Scientist: A tryptophan lies among the strand residues of the site on our target, an ABM domain-containing protein.

The target sequence is: MVYTIVVNLHAKDGKDVEEQLRVKLAEASQTYSKDAGVIGWHPMQNTSDARKWTIIERYDQESSVVHHRENPEYKAFAGALIALLENGQESLDVHQFKEL

The starting antibody Fv is: VH: QVQLVQSGAEVKKPGASVKVSCKASGYTNTKRYIHWVRQAPGQGLEWMGWIRPSDGETNYAQKVQGRVTMTADTSTSTAYMDLRSLRSDDTAVYYCARLNVEYDELVWGQGTTVTVSS VL: DIVMTQTPLSLSVTPGQPASISCKSSQSQLSSILLSQYYWYLQKPGQPPQLLIYEVSERFSGVPDRFSGSGSGTDFTLKISRVEAEDVGIYYCMQLVNNVVTFGQGTKVEIK

Predicted starting complex, target first:
Amino acid sequence: MVYTIVVNLHAKDGKDVEEQLRVKLAEASQTYSKDAGVIGWHPMQNTSDARKWTIIERYDQESSVVHHRENPEYKAFAGALIALLENGQESLDVHQFKEL
Amino acid sequence: QVQLVQSGAEVKKPGASVKVSCKASGYTNTKRYIHWVRQAPGQGLEWMGWIRPSDGETNYAQKVQGRVTMTADTSTSTAYMDLRSLRSDDTAVYYCARLNVEYDELVWGQGTTVTVSS
Amino acid sequence: DIVMTQTPLSLSVTPGQPASISCKSSQSQLSSILLSQYYWYLQKPGQPPQLLIYEVSERFSGVPDRFSGSGSGTDFTLKISRVEAEDVGIYYCMQLVNNVVTFGQGTKVEIK
């Protein structure tokens, strides 16, 4: 049973912020997709609003998410990413699903 | 450092309304949310909702949905919580709070006591 | 809606003895991006809550090292290694998810 997390985020205005986000999310996608228990980690940019991004995180089970989050590298990445958002973690929402 | 200063105590009858103010002093990011939390005597803390002062967006706790209106005046750095159709179980201390940027911890106002009695 | 359940709701402790408070969330705050937003607050009579622990286990500035937090997933614990008279009050766990704040019911800690 696949456990899926949908993350929506709202970036600060600016082409430099957009480019930094693109780079960071692409690097994270490449790195996290290789972690045990991660089926996929897919960042996407909204086609109607360049400041809105969505990440689809797919895991083989719920406990795989917990293991992933305990890695210090992910804390550093999260902090750097949150700094590019309009209002930090206030500009980020997270929804959890069990895939059918 | 942001400080939150609230309006004074209120005594109301059932069926009335109350409007509590929360003035932010110091440097203020109007895009950050102002939260409202209440605490009935001898009871725990109950989140009521938030307002984003920059555009007036709100999110209300289900228990108070339909009876609460949160507003903000960015020119005075003041947020307001208006609770209508008061009942005796609305007697509580009402806090405003804001997340501090450092750890997203709550920074609290001093509280406003609202007493609803006949 | 998320529910935070604290155990016990009341605790009477001999000075100098340890205390432990448990908090269980009905919903995990999970994502590789989201920093852990679990907190412990102490509320003394007539005062707003004051922060003890943020990010599950990090002590806030000025909080004595006899306070420690731990946990993962949905299960979190606050420990006081040696309870002192100044530690009396009501302890709340708190979770922040999607800008919604959820508190536990509170645990009243008293000295016996």

Colleague: Every structure and binding effect here is computed, and none is measured. Numbering runs sequentially along each chain. HC and LC mark the binder's heavy and light chains, and unprefixed residues are the target's. LC CDR-L1 reaches that tryptophan, Trp41, while HC CDR-H1 meets Glu86, Asn87 and Glu90.

Scientist: Should I prioritize glutamine in place of LC Ser36?

Colleague: No particular reason; predicted binding is about the same. This CDR-L1 residue trades a hydrogen bond to Arg69 for packing against it, and LC Gln37 gains a bond to Gln89. The start remains the best design so far.

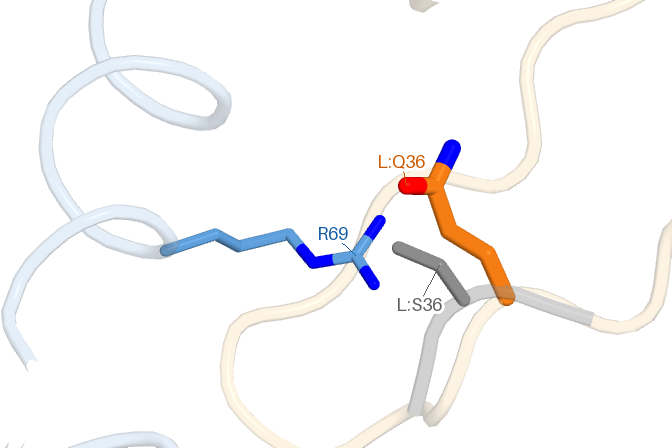
Glutamine in place of LC Ser36 near Arg69, with the old side chain gray, the new orange and the target blue. The close-ups each come from a single predicted structure, whose polar contacts are dashed; the description keeps to bonds found in a majority of the models.

Scientist: Should I avoid glutamate in place of HC Asp104 with threonine in place of LC Glu55?

Colleague: Not necessarily; the pair is predicted to be neutral. The longer CDR-H3 acid rests against Gln89, while CDR-L2 loses its salt bridge to Lys75. These effects may cancel, or both may be small.

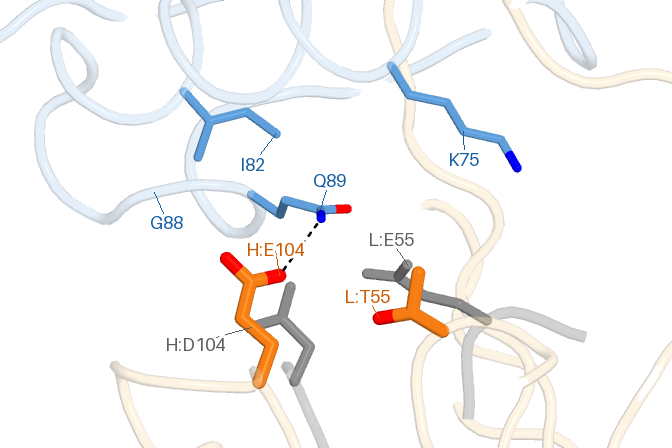
Glutamate in place of HC Asp104 and threonine in place of LC Glu55, with Lys75 and Gln89.

Scientist: Would alanine in place of HC Tyr33 with valine in place of LC Leu34 make a stronger or weaker binder?

Colleague: Neither; it is modelled as comparable. The smaller side chains give up packing against Glu90 and Val94 respectively, but the backbone hydrogen bonds to Glu90 and Arg69 survive.

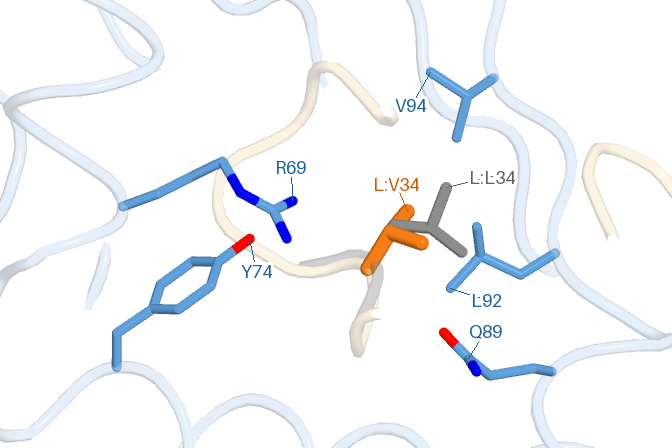
Valine in place of LC Leu34, with Arg69 and Val94.

Scientist: Is the mutant with phenylalanine in place of LC Leu35 predicted to bind more strongly?

Colleague: No, it appears comparable. Leucine touches Ala78, Ile82 and Gln89. The ring keeps Ile82 and adds Gly79, which may offset losing the others and a backbone bond to Gln89.

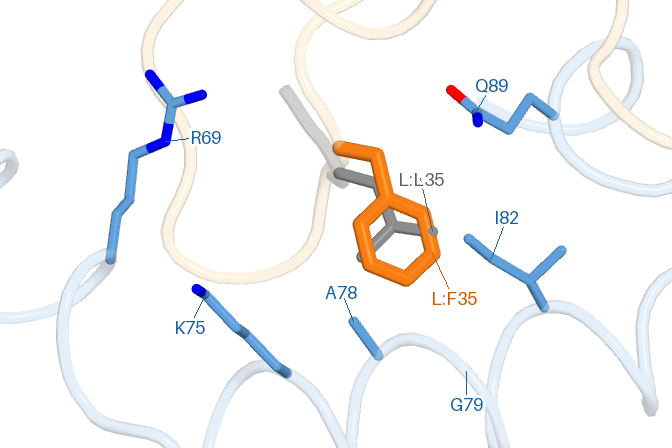
Phenylalanine in place of LC Leu35, with Ala78, Gly79, Ile82 and Gln89.

Scientist: Is it true that lysine in place of LC Ser32 would leave binding unaffected?

Colleague: Yes, essentially, in the prediction. Serine hydrogen-bonds to Trp41 and Glu57. Lysine instead lies along Tyr32 and forms a salt bridge with Asp35, apparently an even exchange.

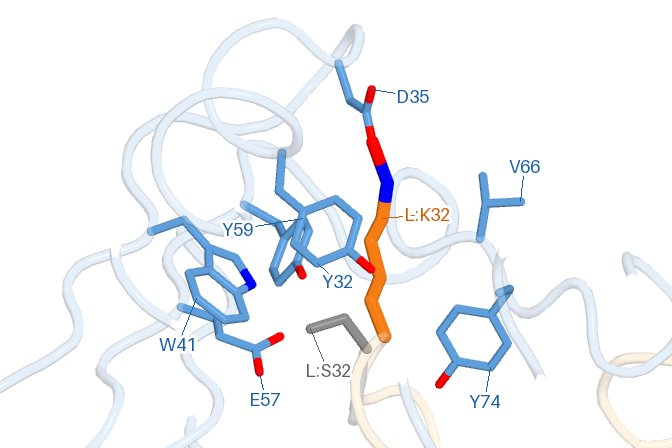
Lysine in place of LC Ser32, with Tyr32, Asp35, Trp41 and Glu57.

Scientist: Should I prioritize lysine in place of LC Ser31 with tyrosine in place of LC Ser32?

Colleague: No, deprioritize it; predicted binding falls. The serines' bonds to Glu57 and Trp41 vanish, lysine only grazes Arg69, and tyrosine lies against Gln96. The binder shifts, and LC Ile33 loses Leu81. Perhaps the loop cannot seat both large residues together.

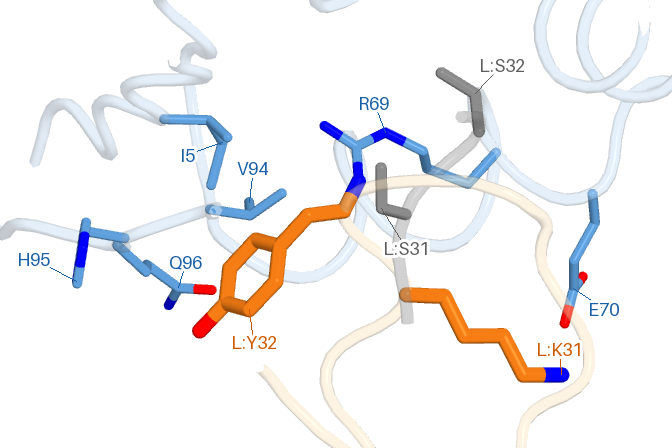
Lysine in place of LC Ser31 and tyrosine in place of LC Ser32, with Arg69 and Gln96 and the old binder overlaid on the new pose.

Scientist: Should glycine in place of HC Asp104 be avoided?

Colleague: Not necessarily; its computed effect is neutral. Either residue only brushes Gln89, so the side chain probably contributes little.

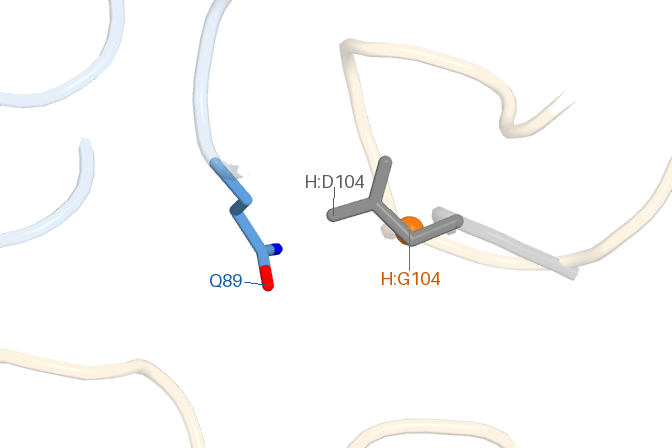
Glycine in place of HC Asp104, with Gln89.

Scientist: Would you call a binder with histidine in place of LC Ser31 stronger or weaker?

Colleague: Neither; expected binding is similar. Serine's contacts with Glu57, Arg69 and Val94 give way to packing and a hydrogen bond at Gln96, which may compensate. The start is still the best design so far.

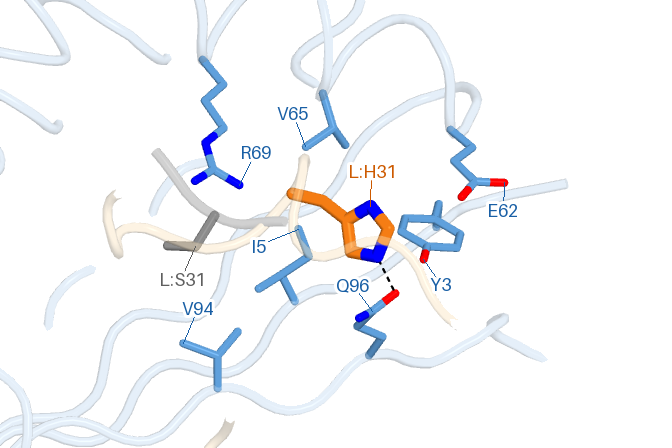
Histidine in place of LC Ser31, with Arg69, Val94 and Gln96.

Scientist: Is arginine in place of HC Tyr33 with valine in place of LC Ile33 predicted to strengthen binding?

Colleague: Yes, this mutant appears to bind more strongly. Arginine keeps tyrosine's contacts with Glu90, adding a salt bridge and a hydrogen bond to its backbone. Valine loses Leu92 but stays against Val7, Trp41 and Leu81. Charge pairing is a plausible reason, though neither mutation is tested alone. Both carry forward.

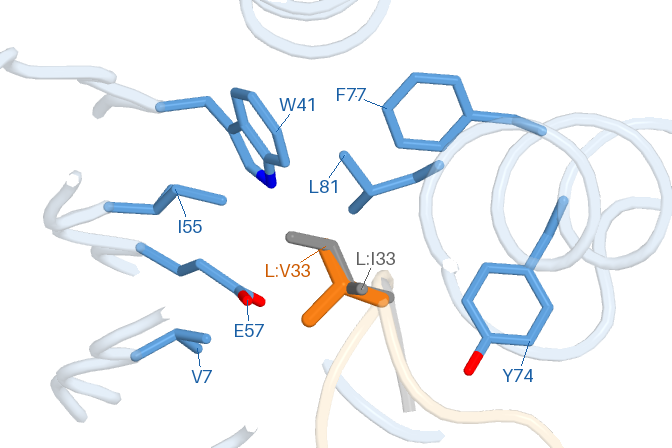
Valine in place of LC Ile33, with Val7, Trp41 and Leu81.

Scientist: Would asparagine in place of HC Asp104 with lysine in place of LC Asn99 leave binding unaffected?

Colleague: No, predicted binding drops below the best design so far. The CDR-L3 lysine keeps the Glu90 contacts and adds a bond to Leu92 and a salt bridge to Asp93. The new asparagine stays peripheral, and HC Arg32 loses its packing against Asn87. These contacts don't readily explain the drop.

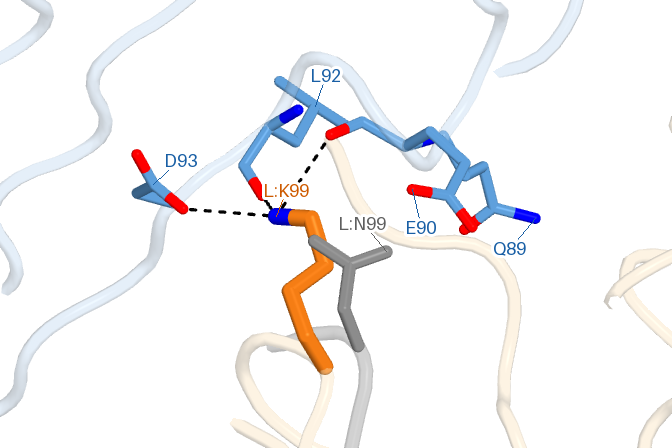
Lysine in place of LC Asn99, with Glu90, Leu92 and Asp93.

Scientist: Should I prioritize alanine in place of LC Leu34?

Colleague: Yes; predicted binding rises. Leucine's packing against Leu92 and Val94 goes, and the backbone bond moves from Tyr74 to Arg69. Meanwhile LC Val33 gains Ile55 and Phe77, and LC Ser31 regains Val94. Trimming the side chain may let its neighbours settle closer, although valine here brings no gain in its earlier pairing. The alanine carries forward.

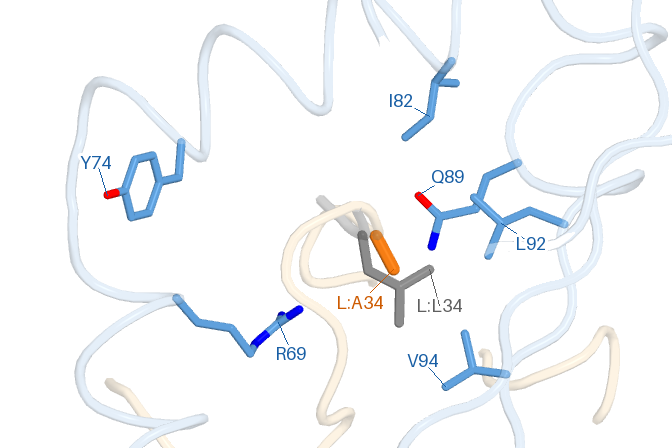
Alanine in place of LC Leu34, with Arg69, Tyr74, Leu92 and Val94.

Scientist: Should leucine in place of HC Ile34 be avoided?

Colleague: Not necessarily; it is modelled as neutral, and isoleucine stays. Neither residue makes lasting contact with the target from this CDR-H1 position.

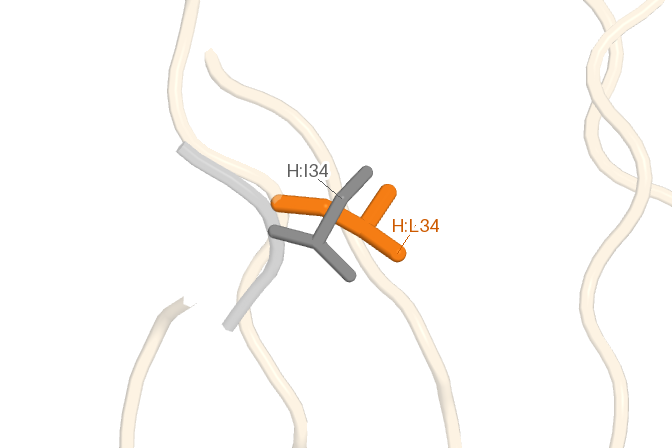
Leucine in place of HC Ile34, with no target residue close enough to draw.

Scientist: Would histidine in place of HC Arg33 with serine in place of LC Asn99 be stronger or weaker?

Colleague: Weaker, by prediction. Histidine still touches Glu90 but lacks the salt bridge and hydrogen bonds, and the shorter serine scarcely reaches it. Both chains lose bonds to the same glutamate, so either mutation could be responsible.

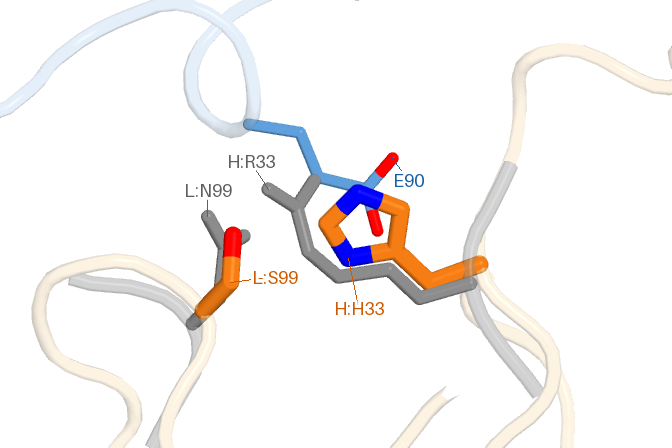
Histidine in place of HC Arg33 and serine in place of LC Asn99, with Glu90.

Scientist: Is the mutant with lysines in place of LC Ser32 and LC Ala34 predicted to bind more strongly?

Colleague: No, it appears comparable. The first lysine exchanges serine's side-chain hydrogen bonds for an Asp35 salt bridge and contact with Tyr32 and Trp41. The second touches Leu92. Flexibility may let these long side chains fit, so size alone doesn't seem to govern either position.

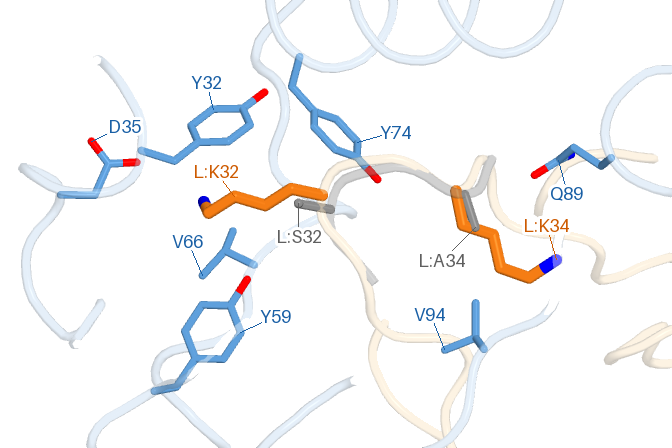
Lysines in place of LC Ser32 and LC Ala34, with Tyr32, Asp35 and Tyr74.

Scientist: Should I prioritize glutamate in place of LC Ser36 with phenylalanine in place of LC Val97?

Colleague: Yes; computed binding rises. The CDR-L3 ring reaches Val94, where valine has no stable contact, while glutamate gives up serine's bond to Arg69. LC Gln27 now bonds to Gln96, and LC Ser31 gains Ile5 but loses Glu57. Covering more hydrophobic surface may help, but the mutations' effects can't be separated. Both carry forward.

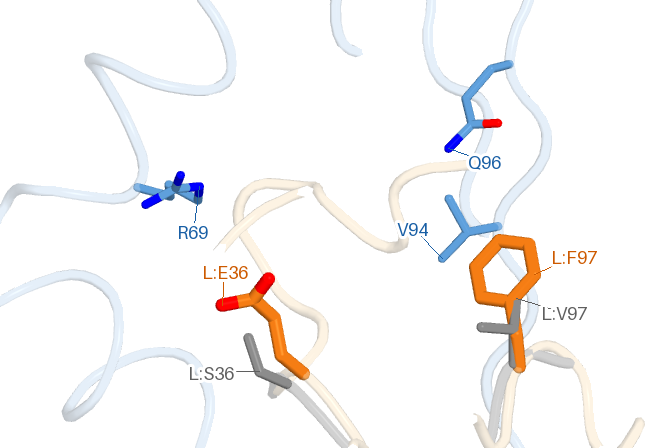
Glutamate in place of LC Ser36 and phenylalanine in place of LC Val97, with Arg69, Val94 and Gln96.

Scientist: Should I avoid alanine in place of HC Arg32 with arginine in place of LC Asn99?

Colleague: Yes, expected binding drops. Alanine loses the Glu90 salt bridge and the packing against Asn87. The new arginine pairs with Asp93 and keeps the bond to Glu90's backbone, but no longer nestles against that residue. The new salt bridge seems not to repay the losses.

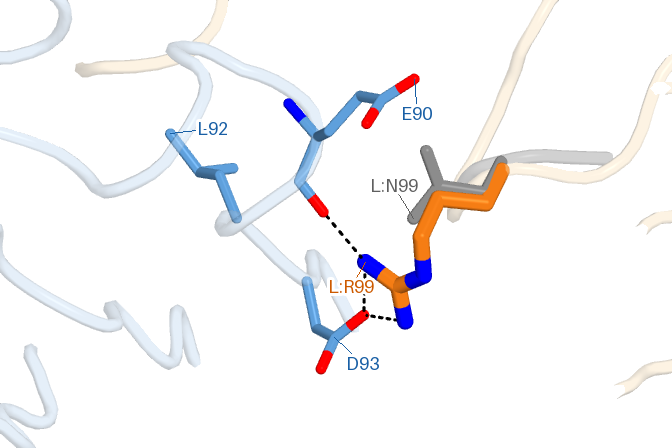
Arginine in place of LC Asn99, with Glu90 and Asp93.

Scientist: Would isoleucine in place of LC Ser31 with tryptophan in place of LC Leu35 bind more strongly or more weakly?

Colleague: More weakly, in the model. Isoleucine gains a backbone bond to Arg69 but loses Ile5 and Val94. Tryptophan keeps Ile82 while trading Lys75 and Ala78 for Gly79, and LC Ser32 loses its bond to Trp41. The combined bulk may unseat the loop.

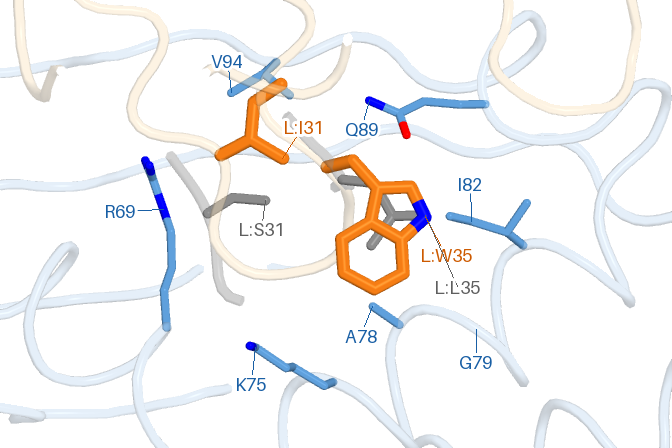
Isoleucine in place of LC Ser31 and tryptophan in place of LC Leu35, with Arg69, Ala78, Ile82 and Val94.

Scientist: Which design ranks highest overall?

Colleague: The one with HC Arg33, LC Val33, LC Ala34, LC Glu36 and LC Phe97. Its predicted binding is far better than the start's, and its interface is modelled with confidence.

Its sequence is: VH: QVQLVQSGAEVKKPGASVKVSCKASGYTNTKRRIHWVRQAPGQGLEWMGWIRPSDGETNYAQKVQGRVTMTADTSTSTAYMDLRSLRSDDTAVYYCARLNVEYDELVWGQGTTVTVSS VL: DIVMTQTPLSLSVTPGQPASISCKSSQSQLSSVALEQYYWYLQKPGQPPQLLIYEVSERFSGVPDRFSGSGSGTDFTLKISRVEAEDVGIYYCMQLFNNVVTFGQGTKVEIK

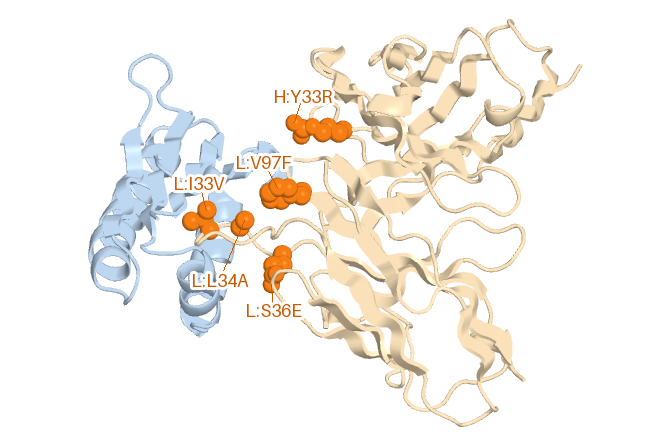
The final complex, with the target pale blue, the binder pale orange and side chains that differ from the start as orange spheres.

Scientist: What does this target want from a binder?

Colleague: The predictions favor a compact CDR-L1 tip. Aliphatic LC Val33 sits among Val7, Trp41, Ile55, Phe77 and Leu81, flanked by hydrogen-bonding LC Ser32 and small LC Ala34. Hydrophobic LC Leu35 and LC Phe97 cover Ile82 and Val94.

They also favor positive charge facing the acids, with HC Lys31 at Glu86, and HC Arg32 and HC Arg33 at Glu90, whose backbone bonds to neutral LC Asn99.

They argue against stripping those Glu90 contacts, or enlarging LC Ser31 while adding a bulky aromatic nearby. Be wary of replacing LC Asn99, even to reach Asp93: every such mutant is predicted to be weaker, though each also carries a second mutation.